# Reshaping a nanobody against an Alteromonadales aspartyl protease

The starting design was a 118-residue nanobody modelled against an aspartyl protease from Alteromonadales. Its CDR3 reached over a largely nonpolar patch, its CDR2 lay beside a loop and a short helix, and CDR1 and the framework touched the edges. All structures and outcomes here come from computer prediction, so real binding may differ.

Target sequence: MNPVFKKAIIKFEMSETGHQIVNAKINGKPLRLILDTAAGSSVLDKSCLNDLNIIETLSDENAAGLGTPEHVMGNIEVSEIELAGIVYKNPSFVSLNLDHVQVAGGEEGVHGLLGSPFFSQHKCVIDFENHTLELLKS

Starting nanobody: QVQLQESGGGLVQAGGSLRLSCAASGTSIRNRIVGWYRQAPGKEREFVATINSKGGTRYADSVKGRFTISRDNAKNTVYLQMNSLKPEDTAVYYCAVFVGLLLDDAYWGQGTQVTVSS

This is the structural model for those sequences.
Amino acid sequence: MNPVFKKAIIKFEMSETGHQIVNAKINGKPLRLILDTAAGSSVLDKSCLNDLNIIETLSDENAAGLGTPEHVMGNIEVSEIELAGIVYKNPSFVSLNLDHVQVAGGEEGVHGLLGSPFFSQHKCVIDFENHTLELLKS
Amino acid sequence: QVQLQESGGGLVQAGGSLRLSCAASGTSIRNRIVGWYRQAPGKEREFVATINSKGGTRYADSVKGRFTISRDNAKNTVYLQMNSLKPEDTAVYYCAVFVGLLLDDAYWGQGTQVTVSS
């Protein structure tokens, strides 16, 4: 018999635009993330990095003196992300400008995206009937 | 062939108003987030305003209370009403229609110049 892996079940909110939003914490700070299966990376909005105490470094193109516009992808380190009280270590994130995405979260906004690599790593199931995200506990 | 055509820019004195339009063809804006960005000479393109498919809006702090974004899905057009204009609002204004959640997943217009004289 295979051991039974403990699962976490996290409720997601359906936004007025039909997006799935989960609450998370990074560095003790709350944030709201859209579940985006079409995203090839998980993303934090550049405008939130200071509030989350996250240091951004820019691409090698920046080291060569080629523009550093705010819409260029940034390298960031996230040691942990907390979802519904459960801690997941070393999630892979990049930073991008997501000012245009914030409107999908209504008055509270949204602060980033959980992308396909996160869902694959944690064997996620997105349940549109029950409005839940299932994932394996670390 | 998706095209976004901005119009309504021009020269205006500080305190004045302009209304920008963005007419889309080759794609529908009905179920999409649409926005306005601007770029002043020597500066990076910056966010101005967005509107979602249900009419929810978000604005940059620098324009709140002065600018209003709106949409007319039947005309496939997005508007930016700009009131109480300041010289620092001088820029080329671009509309964007987002087909995904990342900036690479957007159609961009060619831009319209807004110049605010003091």

Numbering runs sequentially along each chain, without an antibody scheme. Every substitution is in the nanobody, and each candidate was built from, and compared with, the best design so far.

## CDR3 and the target helix

The first candidate was L101F. This CDR3 leucine nestled among the target's H19, I34, D36, V101 and L113, and its backbone hydrogen-bonded to target H100. Judged against the start, L101F weakened predicted binding. The model could not place it reliably, perhaps because a rigid ring fitted the pocket poorly.

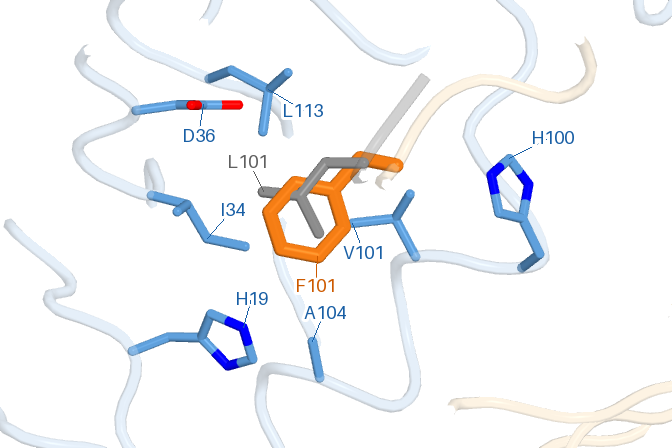
L101F near target H19, I34, V101 and L113, with the old side chain gray, the new one orange and target residues blue. Dashes in these pictures mark polar contacts in a single prediction; a bond that most other predictions lack is treated as absent in the text.

F98S replaced a CDR3 ring that rested against target H100. The variant behaved as a poorer binder in the model, with no dependable pose. Serine probably offered too little surface to cover the histidine.

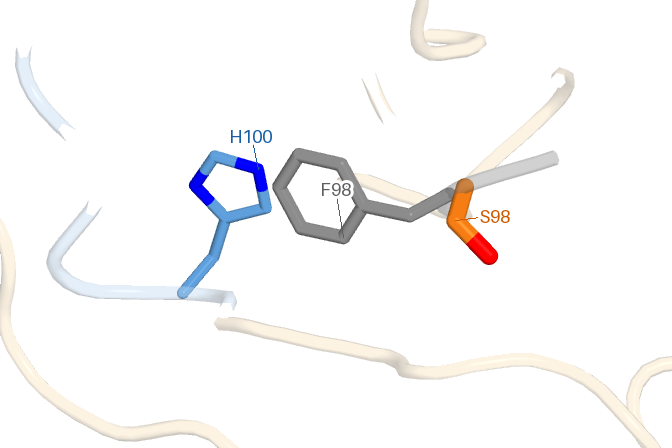
F98S laid onto the earlier pose, beside target H100.

L101V shortened the leucine lying against target I34, V101 and L113. Predicted affinity went down, and the placement was again uncertain. With both a larger and a smaller residue faring worse, the pocket seemed to prefer leucine's shape.

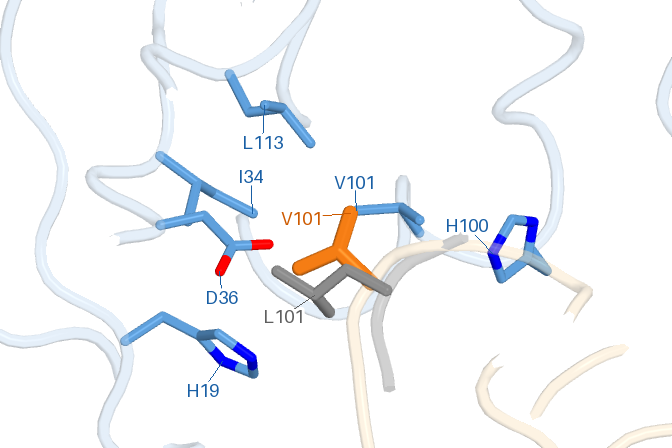
L101V with target H19, I34, V101 and L113.

## CDR2 and the acidic loops

K54Y replaced a CDR2 lysine that lay against target E16. The model returned impaired binding and no trustworthy pose. Removing a positive charge beside a glutamate may have been the cost.

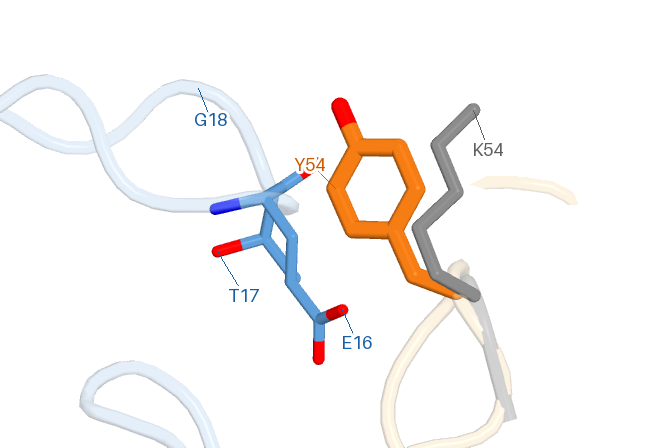
K54Y laid onto the earlier pose, near target E16, T17 and G18.

G56R added a side chain where CDR2 only grazed target E16 and V103. Its predicted binding far surpassed that of the start. The arginine formed a salt bridge with E16 and reached the target's G106 and E107, suggesting that a long, positive side chain suited this acidic corner. Nanobody R58 lost its hydrogen bond to target Q102, and nanobody L101 its contact with target D36, but G56R was carried forward.

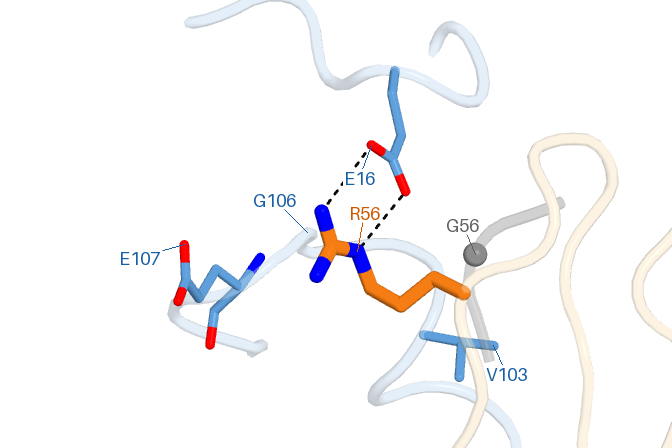
G56R with target E16, V103, G106 and E107.

## Around target H100

L102W enlarged a CDR3 leucine that now only brushed the target's L96, L98, H100 and L113. I'd call it a heavy loser for predicted binding. No convincing pose emerged, and the indole may have been too bulky.

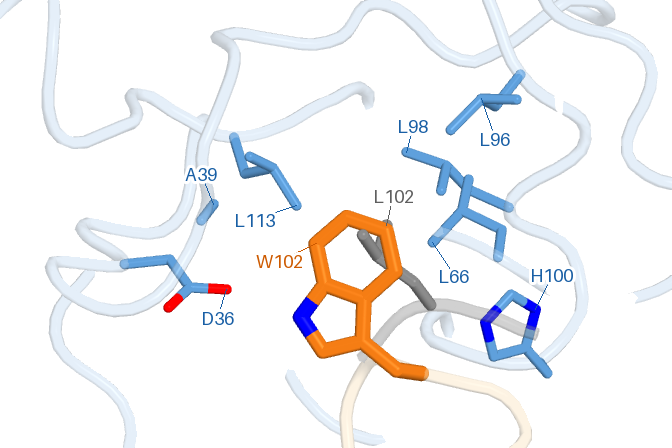
L102W among target L96, L98, H100 and L113.

T50S+R56Q changed two CDR2 residues: the threonine against target H100 and the arginine paired with target E16. Against the best design so far, the pair sharply diminished predicted binding. Serine hardly reached the target, and glutamine kept only a hydrogen bond to E16. Nanobody N52 lost its own bond to E16, although R58 regained one to target Q102. I suspect the missing salt bridge, but this candidate could not separate the two substitutions.

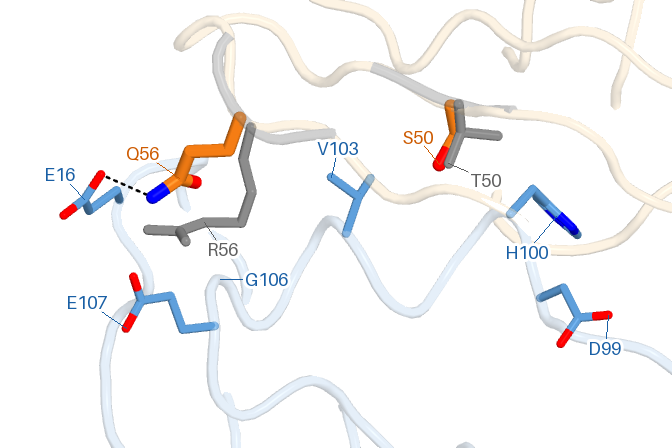
T50S+R56Q with target E16, H100, V103 and E107.

## The CDR3 flank near target H71

L103M altered a leucine touching target H71 and H100. In the model it behaved as a roughly equivalent binder, and leucine stayed. Methionine kept only the H100 contact, and nanobody Y37 lost a hydrogen bond to that histidine. A similarly sized nonpolar chain was apparently enough.

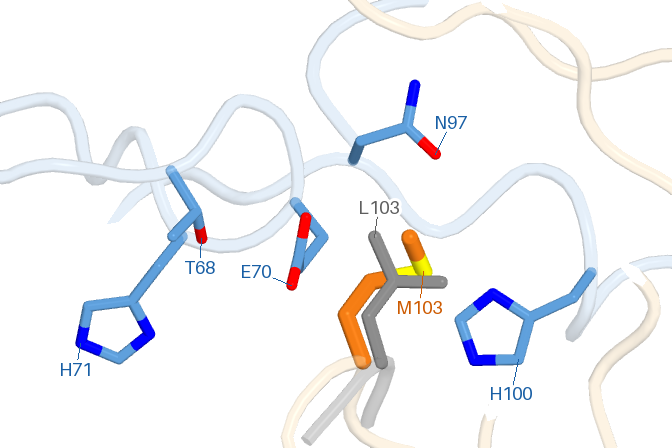
L103M beside target H71 and H100.

D104I replaced a CDR3 aspartate that just skimmed target T68. Predicted affinity fell steeply, and the model found no reliable arrangement. So slight a contact does not explain the loss.

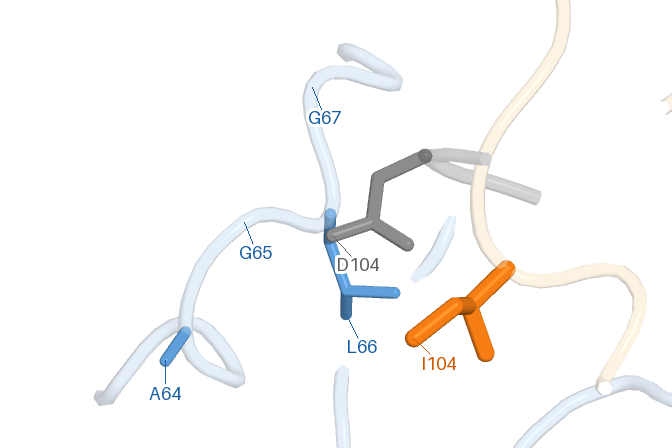
D104I laid onto the earlier pose, near target A64, G65, L66 and G67.

L103H put a polar ring in place of the leucine against target H71 and H100. The output was weaker predicted binding. The new histidine touched both and hydrogen-bonded to H100, while nanobody Y37 lost its bond there. That loss had been tolerated with methionine, so the cost of burying a polar group seems a likelier reason.

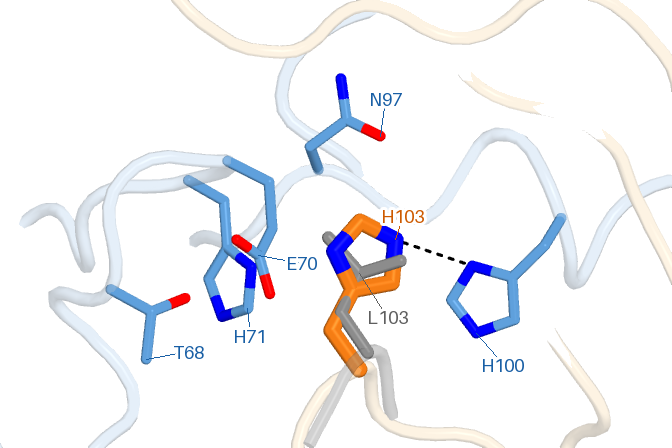
L103H beside target H71 and H100.

L103G removed the same side chain from between target H71 and H100. Modelled binding trailed far behind the best design so far, without a settled pose. Glycine probably left a gap and loosened the loop.

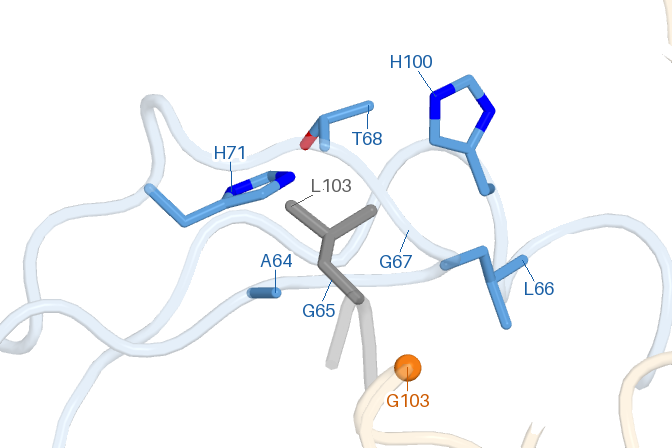
L103G near target T68, H71 and H100.

R58K+L103P changed that leucine together with the CDR2 arginine lying against target Q102. I'd call the pair a winner for predicted binding, and both were carried forward. Lysine kept the Q102 contact. Proline held on to target H71 and H100 and added L96 and L98, though nanobody Y37's hydrogen bond disappeared again. A compact nonpolar ring may have filled the space and stiffened CDR3, but neither substitution was tested alone.

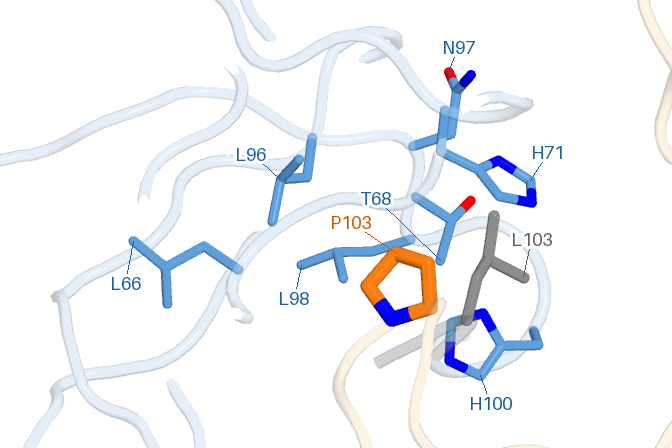
L103P among target H71, L96, L98 and H100.

## The CDR1 and CDR2 face

R56Y replaced the arginine that paired with target E16 and touched V103, G106 and E107. Relative to the best design so far, it greatly reduced predicted binding. Tyrosine kept only G106, and nanobody N52 lost its hydrogen bond to E16. This single substitution strengthened the case that position 56 needed both charge and reach.

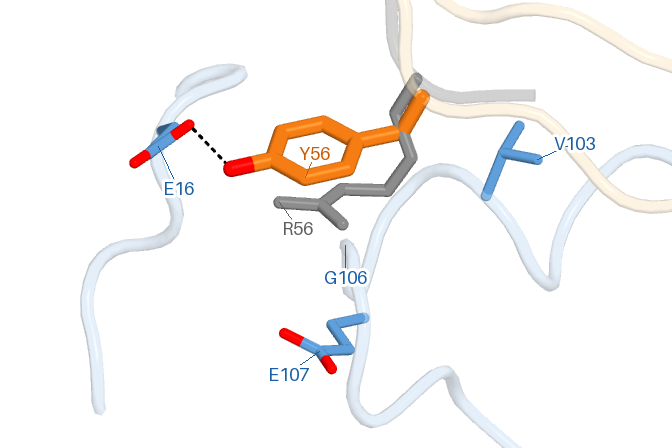
R56Y with target E16, V103, G106 and E107.

I33L+S53K changed a CDR1 isoleucine resting on target V103 and a CDR2 serine at the fringe of target T17. The variant behaved as a badly compromised binder in the model, which could not place it with confidence. Either altered packing or crowding by lysine could have been responsible.

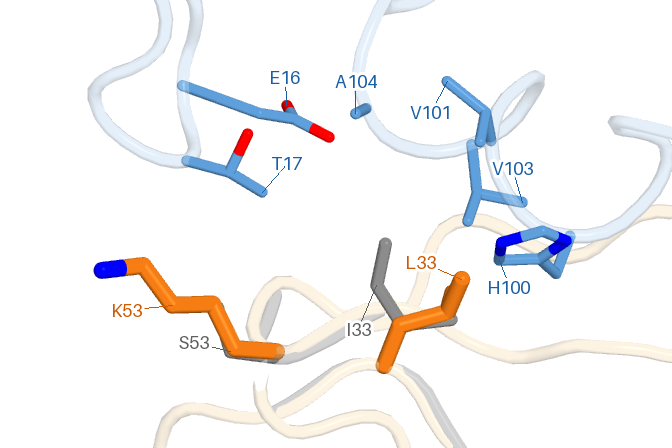
I33L+S53K laid onto the earlier pose, near target E16, T17, H100 and V103.

N52G removed a CDR2 asparagine that touched target T17 and V103 and hydrogen-bonded to E16 and the V103 backbone. Predicted affinity went up, and the substitution was kept. Glycine only grazed V103. Nanobody K58 gained target D99, while nanobody L101 and P103 drew away from target H19 and H71, respectively. These contacts do not explain the gain, though glycine may have relieved strain in the loop.

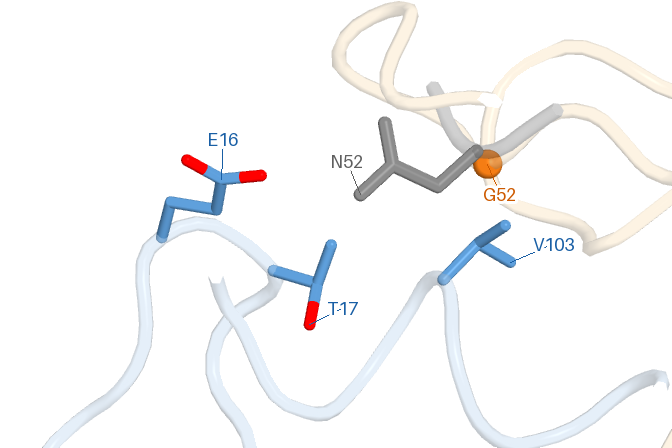
N52G with target E16, T17 and V103.

K54F+T57M replaced the lysine against target E16 and T17 and a threonine scarcely touching target V103. The model predicted severely impaired binding. Both new residues made much the same contacts as the old ones, with some reshuffling elsewhere. As with K54Y, a positive charge beside E16 was gone, although the methionine may share the blame.

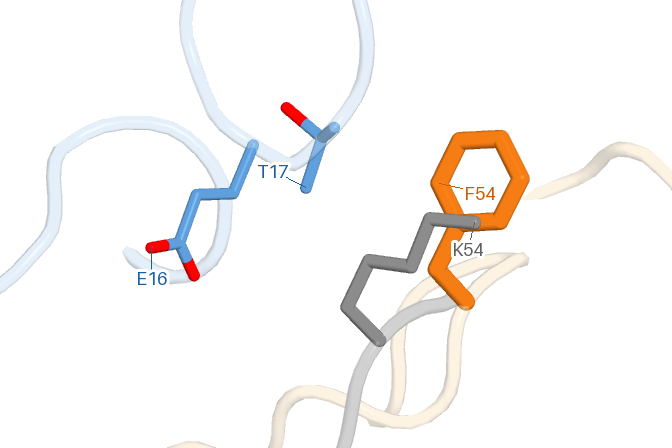
K54F beside target E16 and T17.

## Beside the central helix

T50A trimmed the CDR2 threonine against target H100. Its predicted binding resembled that of the best design so far, and threonine was retained. Alanine still touched H100, so the hydroxyl seemed dispensable. That pointed tentatively to R56Q as the main problem in T50S+R56Q.

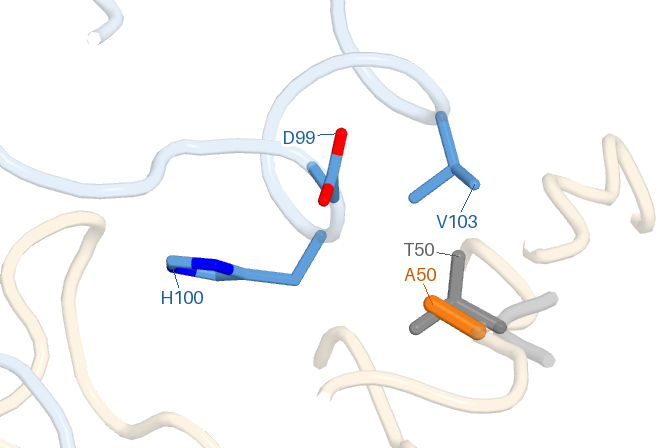
T50A near target D99, H100 and V103.

L102F enlarged the CDR3 leucine, which by then touched target A39. I'd count it a large loss for predicted binding. Phenylalanine kept A39 and added the target's V43, L96 and L113, while nanobody K58 lost target D99. The extra contacts did not help, and as with tryptophan, the ring may have pushed the loop out of its preferred fit.

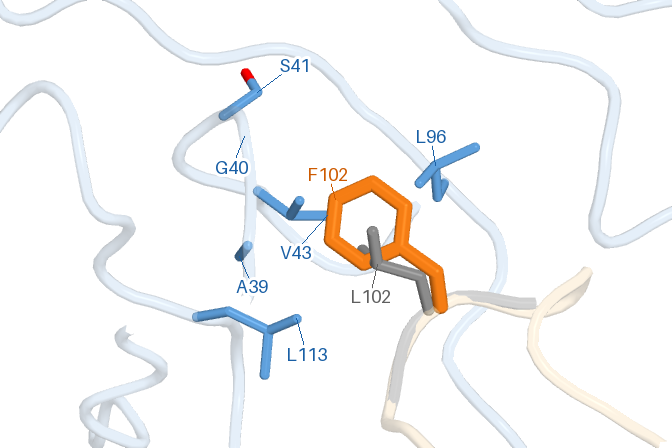
L102F among target A39, V43, L96 and L113.

## The resulting interface

The best design overall carried N52G+G56R+R58K+L103P. Its predicted binding was far better than the start's, and its interface was modelled with confidence.

Final nanobody: QVQLQESGGGLVQAGGSLRLSCAASGTSIRNRIVGWYRQAPGKEREFVATIGSKGRTKYADSVKGRFTISRDNAKNTVYLQMNSLKPEDTAVYYCAVFVGLLPDDAYWGQGTQVTVSS

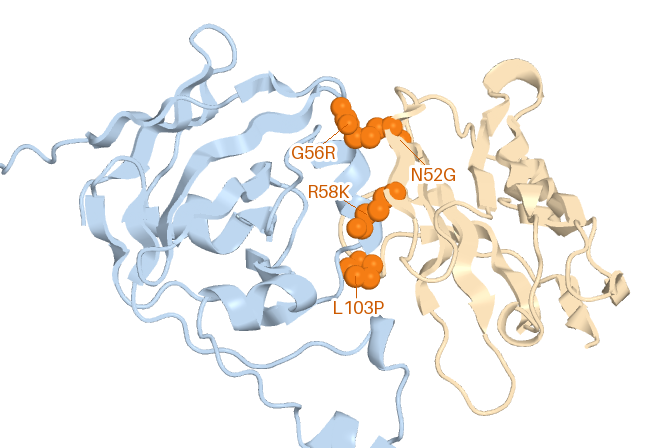
The final complex, with the target pale blue, the nanobody pale orange and side chains that differ from the start as orange spheres.

The predictions favored positive charge beside target E16: arginine at nanobody position 56 for the salt bridge, and lysine at 54. Nearby, glycine was preferred to asparagine at 52.

Target H100 was the hub, surrounded by nanobody I33, T50, F98 and P103 and hydrogen-bonded to the backbone of L101. The model favored keeping the ring at 98, leucine at both 101 and 102, and aspartate at 104, which ended up hydrogen-bonded to target H71. Position 103 suited a nonpolar side chain, with proline doing best when paired with lysine at 58, and position 50 accepted threonine or alanine.

The predictions argued against aromatic rings at nanobody positions 54, 56, 101 and 102, against valine at 101 or isoleucine at 104, and against glycine or histidine at 103. On this target, matching charge and shape appeared to matter more than adding contacts.